Nanobody variants against a response regulatory domain-containing protein

The target is a response regulatory domain-containing protein from Methylobacteriaceae: MDTLHTEPHVALIVEDEQYVRELAGALLEETELDVVEVETAEAALAYLKEQGGEVAMMFVDVRLPGEMDGVQLAKAACTLWPTMRIVLTSGDPDAASDDLPDCVTFMPKPWRGLDLLVQAERAIRDPQPPVT

The starting nanobody, numbered sequentially rather than by an antibody scheme, is: EVQLVESGGGLVQPGGSLTLSCAASGFSFSNLVMAWYRQAPGKKRELVAGIDTDGITNYMDSVKGRFTISRDNAKNSVYLQMNSLRAEDTAVYYCAAVDLSGRSSFAYWGQGTLVTVSS

The predicted pose of the binder on its target:
């Protein structure tokens, strides 16, 4: 990037399944956001350590390979980067527990492209308040 | 259940230093994401610094290079070293913890410790 960004501009996709990752990426590339894709929660945290201030939105699947799942990632990210919006997606109804942080929006599978694009617009126009 | 107790706040002159401490009681400290938040009068509570279970840190821009968060899992404690303090750092500082092993998204909060930066 040759241009300085004063506002967050990245959509971070955390999804291990290639079809879903590529679909979400293609949709989010239609927005103003720059898309970054990773396949594990650990890779997402490594990216956030270096670039978290640039991330407007994280789109994360609950089920991920490795030791950390998407719920754990969402909880850590909500604490460490509280202005980032998080969209958590799952086909498992138990993942939609009542106890998600305010920074997290749950998007059950199957999700529509429009629903994802609405969340991207919210992330661009209306960042999360620092604490709720 | 996690209980968090902050200490180390006080009155300091601009340019001075303080170390805040937060002692967590309970079990599974190594599973806690720890953070310091602060709230000045009339302002929203804001993140100052955070540290995850593996030591990955995040800082708000205005404190980068001046503040350092660290953790000592053997002492169940997290610390905030605050250097080059400015008047705008005046706030109540809160320790916060999120337990990654639990099902609750609820953050545990301490009662806060006041930091005043003033001549």
């Amino acid at each position: 990037m040759d241009t300085l960004h004063t506002e967050p501009h990245v959509a971070l996709i955390v999804e291990d399944e290639q079809y879903v990752r590529e679909l979400a990426g293609a949709l989010l590339e239609e927005t103003e956001l720059d898309v970054v894709e990773v396949e594990t929660a650990e890779a997402a945290l490594a990216y956030l350590k270096e670039q978290g201030g640039e991330v407007a939105m994280m789109f994360v699947d609950v089920r991920l390979p490795g030791e950390m799942d998407g719920v754990q990632l969402a909880k850590a990210a909500c604490t460490l980067w509280p202005t980032m919006r998080i969209v958590l997606t799952s086909g498992d109804p138990d993942a939609a527990s009542d106890d998600l942080p305010d920074c997290v929006t749950f998007m059950p599978k199957p999700w529509r492209g429009l629903d994802l694009l609405v969340q991207a617009e919210r992330a661009i126009r209306d960042p999360q308040p620092p604490v709720t | 259940e996690v209980q968090l107790v902050e200490s180390g706040g006080g009155l300091v002159q601009p340019g001075g230093s303080l170390t805040l401490s937060c002692a967590a009681s309970g079990f599974s400290f190594s599973n806690l994401v720890m953070a310091w938040y602060r709230q000045a009068p009339g302002k929203k509570r804001e993140l100052v610094a955070g540290i995850d279970t593996d030591g990955i840190t995040n800082y708000m821009d205005s404190v980068k290079g001046r503040f350092t968060i660290s953790r000592d899992n053997a002492k169940n404690s997290v610390y905030l070293q605050m250097n080059s303090l400015r008047a705008e750092d005046t706030a109540v500082y809160y320790c916060a913890a999120v337990d990654l092993s639990g099902r609750s998204s609820f953050a545990y909060w301490g009662q806060g410790t006041l930091v005043t930066v003033s001549s």

All structures and binding outcomes here are computed predictions, untested by experiment.

Binder Gly50, in CDR2, only grazes target Leu80. Would a Gly50 to Pro variant outcompete the starting design? No, it is predicted to lose badly. No reliable binding arrangement emerges. Proline restricts the backbone, which this particular sequence may tolerate poorly. The start remains the working design.

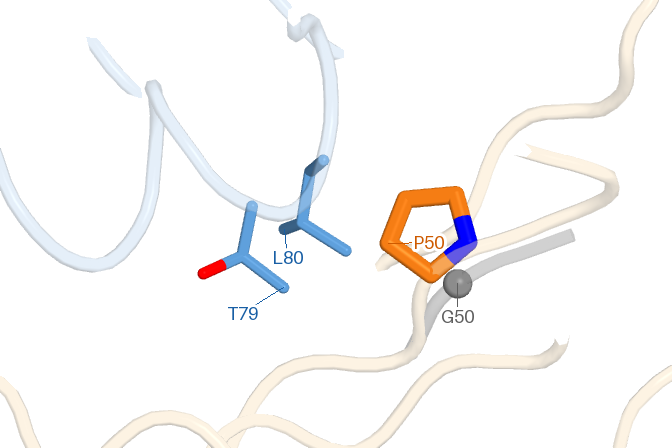
Gly50 to Pro on the earlier pose, with the old residue gray, the new orange, and target Thr79 and Leu80 blue. The close-ups each come from a single predicted structure, whose polar contacts are dashed; a bond that most other predictions lack is treated as absent in the text.

In CDR3, the backbone of binder Ser104 hydrogen-bonds to target Lys75. Would you expect Ser104 to Asp to destabilise the complex? Yes, it is likely much destabilised. The variant cannot be placed with confidence. Repulsion from nearby target Asp98 and Asp99 is possible, as is a simple lack of room.

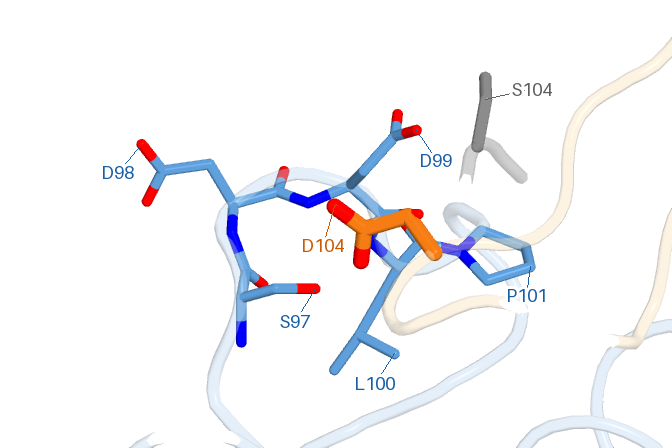
Ser104 to Asp on the earlier pose, beside target Ser97 through Pro101.

Binder Gly102 also offers its backbone to target Lys75. Does Gly102 to Val leave the target bound more firmly? Yes, more firmly, in the prediction. The bond persists and binder Leu100 gains contact with target Gln72, although binder Leu47 and Ser105 lose their packing against target Leu80 and Asp99, respectively. Valine may steady the loop without adding much bulk. It joins the working design.

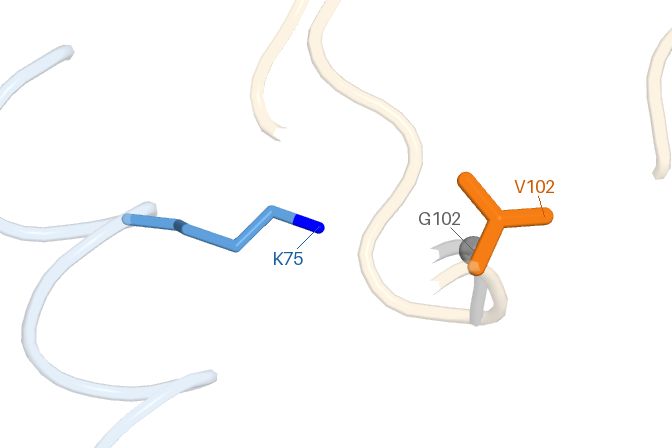
Gly102 to Val, with target Lys75.

Binder Phe106, in CDR3, lightly brushes target Asp99. What would Phe106 to Lys do to complex formation? Formation is predicted to be strongly favoured. Lysine makes no lasting target contact, so direct interactions do not explain the gain, though longer-range attraction to the target's acidic residues may contribute. The mutation is kept.

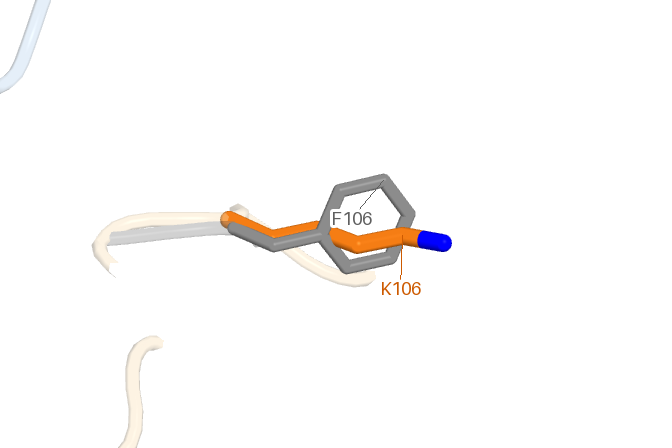
Phe106 to Lys, with no target residue near enough to draw.

Binder Ser28, in CDR1, has no stable target contact, and Gly50 skims target Leu80. Would Ser28 to Thr with Gly50 to Pro outcompete the working design? No, the pair would plausibly lose by a wide margin. No dependable complex is modelled. This echoes the earlier proline trial, but threonine's share is unknown.

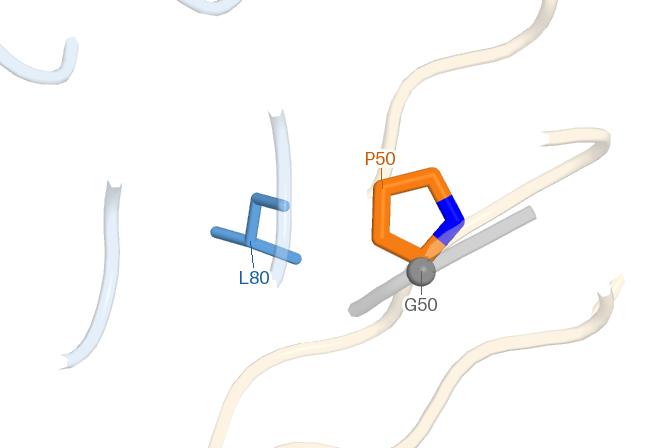
Gly50 to Pro, with target Leu80.

Binder Asp54, in CDR2, lacks a steady partner on the target, while Gly50 still skims target Leu80. Would Gly50 to Pro with Asp54 to Gly destabilise the complex? No, the complex is likely stabilised. Pro50 rests against target Thr79 and Leu80, binder Asp52 reaches Leu80, and binder Ile56 adds contacts with target Leu80 and Trp81. Binder Val33 loses Leu80, and binder Tyr37 loses its hydrogen bond to the Thr79 backbone. Glycine may give the loop freedom to accommodate proline, but it is never tested alone, so the credit belongs to the pair. Both are carried forward.

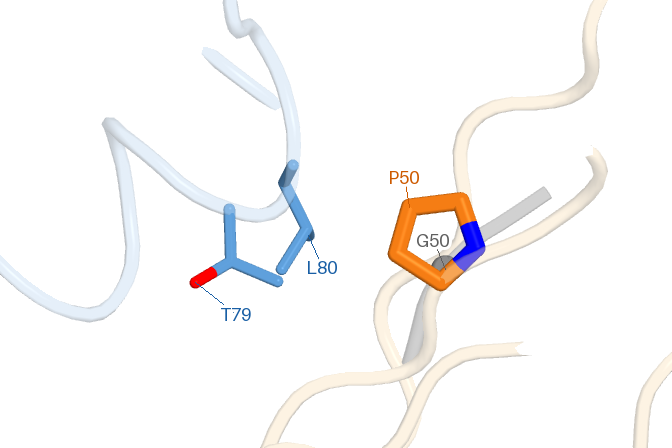
Gly50 to Pro, with target Thr79 and Leu80.

Binder Ser105 nestles against target Lys75, Leu100 and Pro101, and both its backbone and its hydroxyl hydrogen-bond to the backbone of target Asp99. Does Ser105 to Ile hold the target more firmly? No, far less firmly, by prediction. No convincing placement is found. Isoleucine lacks the hydroxyl, and its bulk may push the two backbones apart.

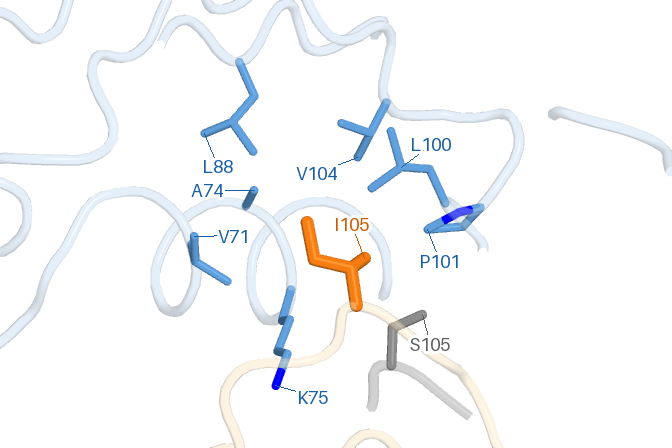
Ser105 to Ile, among target residues including Lys75, Leu100 and Pro101.

Binder Val102 bonds to target Lys75 through its backbone. How would Val102 to Tyr affect complex formation? It is predicted to be strongly disfavoured. The bond survives, so the contacts leave the loss unexplained. A large ring may suit the loop's shape less well than compact, branched valine.

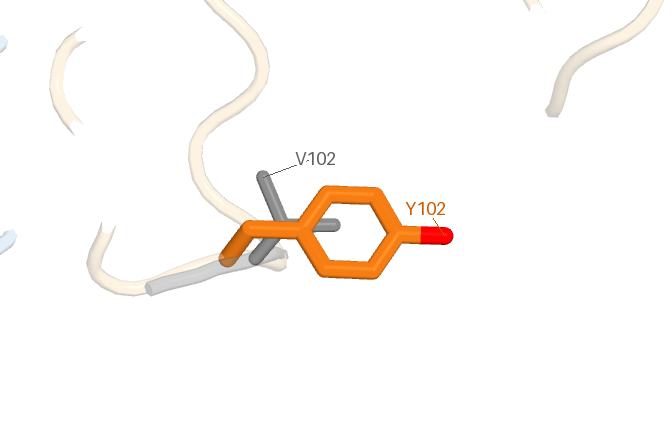
Val102 to Tyr, with no target residue in drawing range.

Binder Arg103 makes only glancing contact with target Lys75, Asp94, Ser97 and Asp99. Would Arg103 to Gly outcompete the working design? No, it would plausibly fall far behind. The nanobody sits differently, with Gly103 just reaching target Lys109. Losing a positive charge near acidic residues, or loosening the loop, could be responsible.

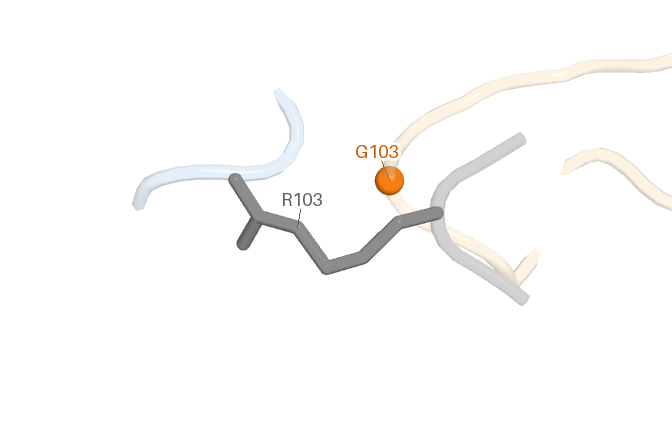
Arg103 to Gly, with the old binder laid onto the new pose and no target residue near enough to draw.

Binder Asp52 lies against target Leu80, while Arg103 skirts target Lys75 and the acidic stretch. Would you expect Asp52 to Trp with Arg103 to Tyr to destabilise the complex? Yes, probably severely. The prediction settles on no trustworthy arrangement. Crowding by tryptophan and loss of arginine's charge are both plausible, and this trial cannot separate them.

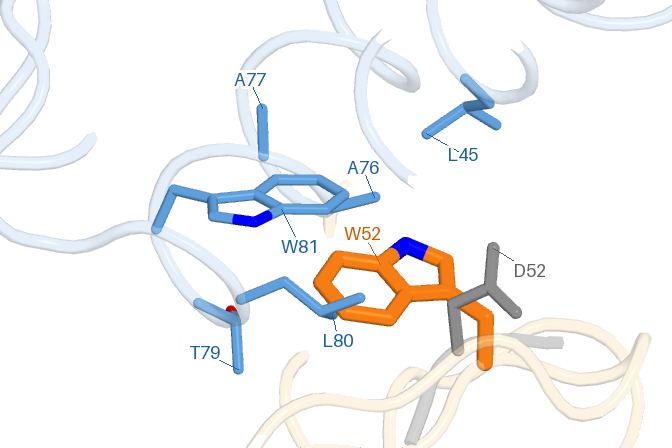
Asp52 to Trp on the earlier pose, near target residues including Leu45, Leu80 and Trp81.

Binder Val33, in CDR1, touches target Ala76 and Thr79, and Ser105 bonds to the backbone of target Asp99. Does Val33 to Phe with Ser105 to Leu tighten the hold? No, the expected hold is much weaker. No credible binding geometry results. Both mutations add bulk at existing contacts, and leucine removes the hydroxyl as isoleucine does, but neither can be blamed alone.

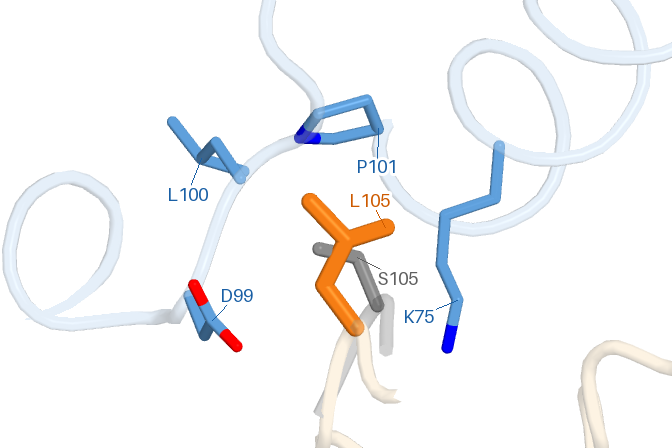
Ser105 to Leu on the earlier pose, with target Lys75, Asp99, Leu100 and Pro101.

Binder Ser104 retains its backbone bond to target Lys75. What would Ser104 to Arg mean for complex formation? Formation is predicted to be heavily disfavoured. The nanobody's placement becomes uncertain. Since aspartate also fares poorly here, size or loop geometry seems a better explanation than charge alone.

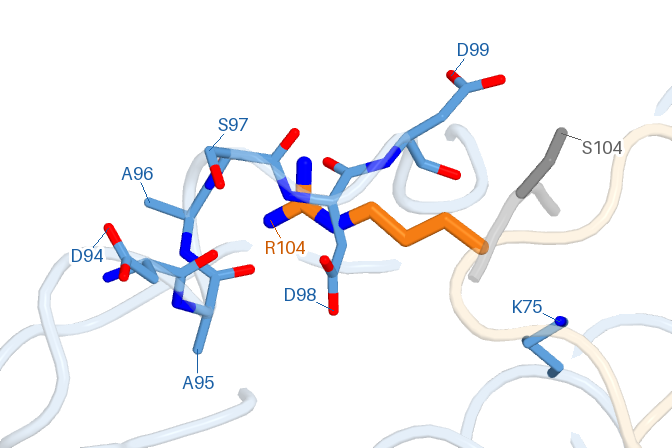
Ser104 to Arg on the earlier pose, with target Lys75 and Asp94 through Asp99.

Binder Asp52 sets a charged group beside hydrophobic target Leu80. Would Asp52 to Leu outcompete the working design? No, it would plausibly lose heavily. Leucine contacts target Leu45 and Leu80, and binder Tyr37, Leu100 and Arg103 pick up target Val131, Ala76 and Asp98, respectively. However, the bond between the backbones of binder Ser105 and target Asp99 disappears, suggesting that the extra packing comes at the cost of CDR3's alignment.

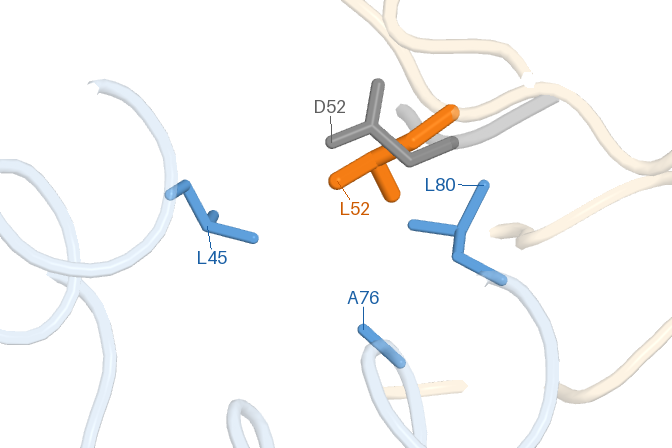
Asp52 to Leu, with target Leu45, Ala76 and Leu80.

With binder Asp52 against target Leu80 and binder Arg103 at the edge of the acidic stretch, would Asp52 to Leu plus Arg103 to Pro destabilise the complex? Yes, it is likely greatly destabilised. No well-defined complex is obtained. Leucine is already costly alone, so any further harm from proline's rigidity or the lost charge is uncertain.

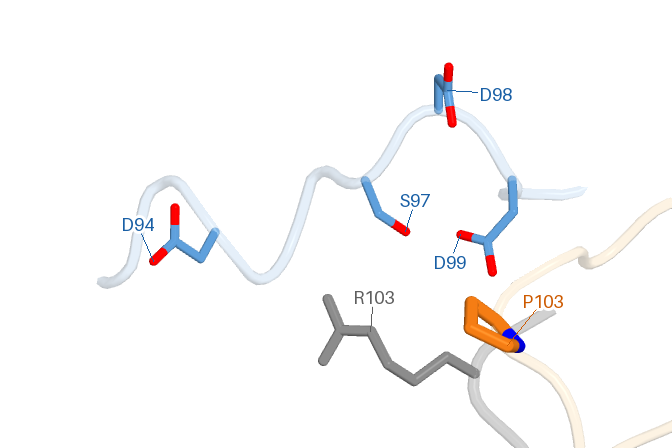
Arg103 to Pro, with target Asp94, Ser97, Asp98 and Asp99.

Binder Asp52 still leans on target Leu80. Does Asp52 to Phe leave the target bound more firmly? No, about as firmly, according to the prediction. The ring meets target Met68 and Leu80. Binder Val33 regains target Leu80, binder Leu100 reaches target Ala76, and the backbone of binder Gly54 bonds to target Lys49. Unlike leucine, phenylalanine preserves the Ser105 backbone bond, which may explain why it is tolerated. The added contacts bring no clear advantage, and Asp52 stays.

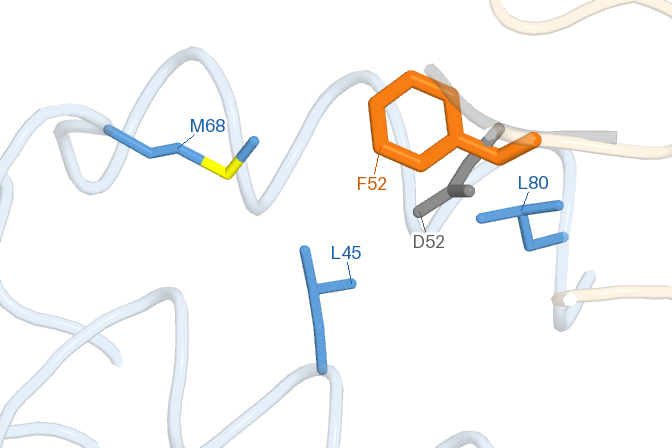
Asp52 to Phe, with target Leu45, Met68 and Leu80.

The best design overall carries Gly50 to Pro, Asp54 to Gly, Gly102 to Val and Phe106 to Lys. Its interface is confidently modelled, and it is predicted to bind far better than the start: EVQLVESGGGLVQPGGSLTLSCAASGFSFSNLVMAWYRQAPGKKRELVAPIDTGGITNYMDSVKGRFTISRDNAKNSVYLQMNSLRAEDTAVYYCAAVDLSVRSSKAYWGQGTLVTVSS

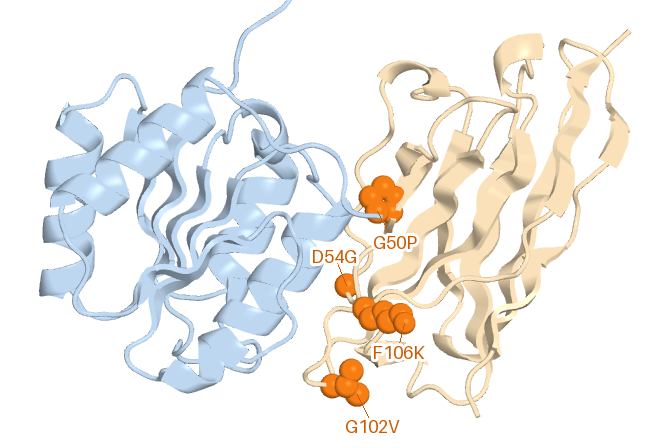
The final complex, with the target pale blue, the binder pale orange and the changed side chains as orange spheres.

The predictions favour a binder that covers target Ala76 and Thr79 through Pro82 with modest hydrophobic side chains, here Val33, Leu47, Pro50 and Ile56, while binder Asn58 bonds to the backbone of target Leu80. Pro50 is favoured only alongside Gly54. Binder position 52 accepts aspartate or phenylalanine, but fares poorly with leucine.

They also favour a CDR3 whose backbone at positions 99, 102 and 104 bonds to target Lys75, with binder Leu100 against target Gln72 and binder Ser105 bonded to the backbone of target Asp99. The preferred binder side chains are compact valine at 102, small serines at 104 and 105, and positively charged arginine at 103 and lysine at 106. They argue against tyrosine at 102, glycine at 103, larger residues at 104 or 105, and extra packing gained at the expense of the loop's backbone hydrogen bonds.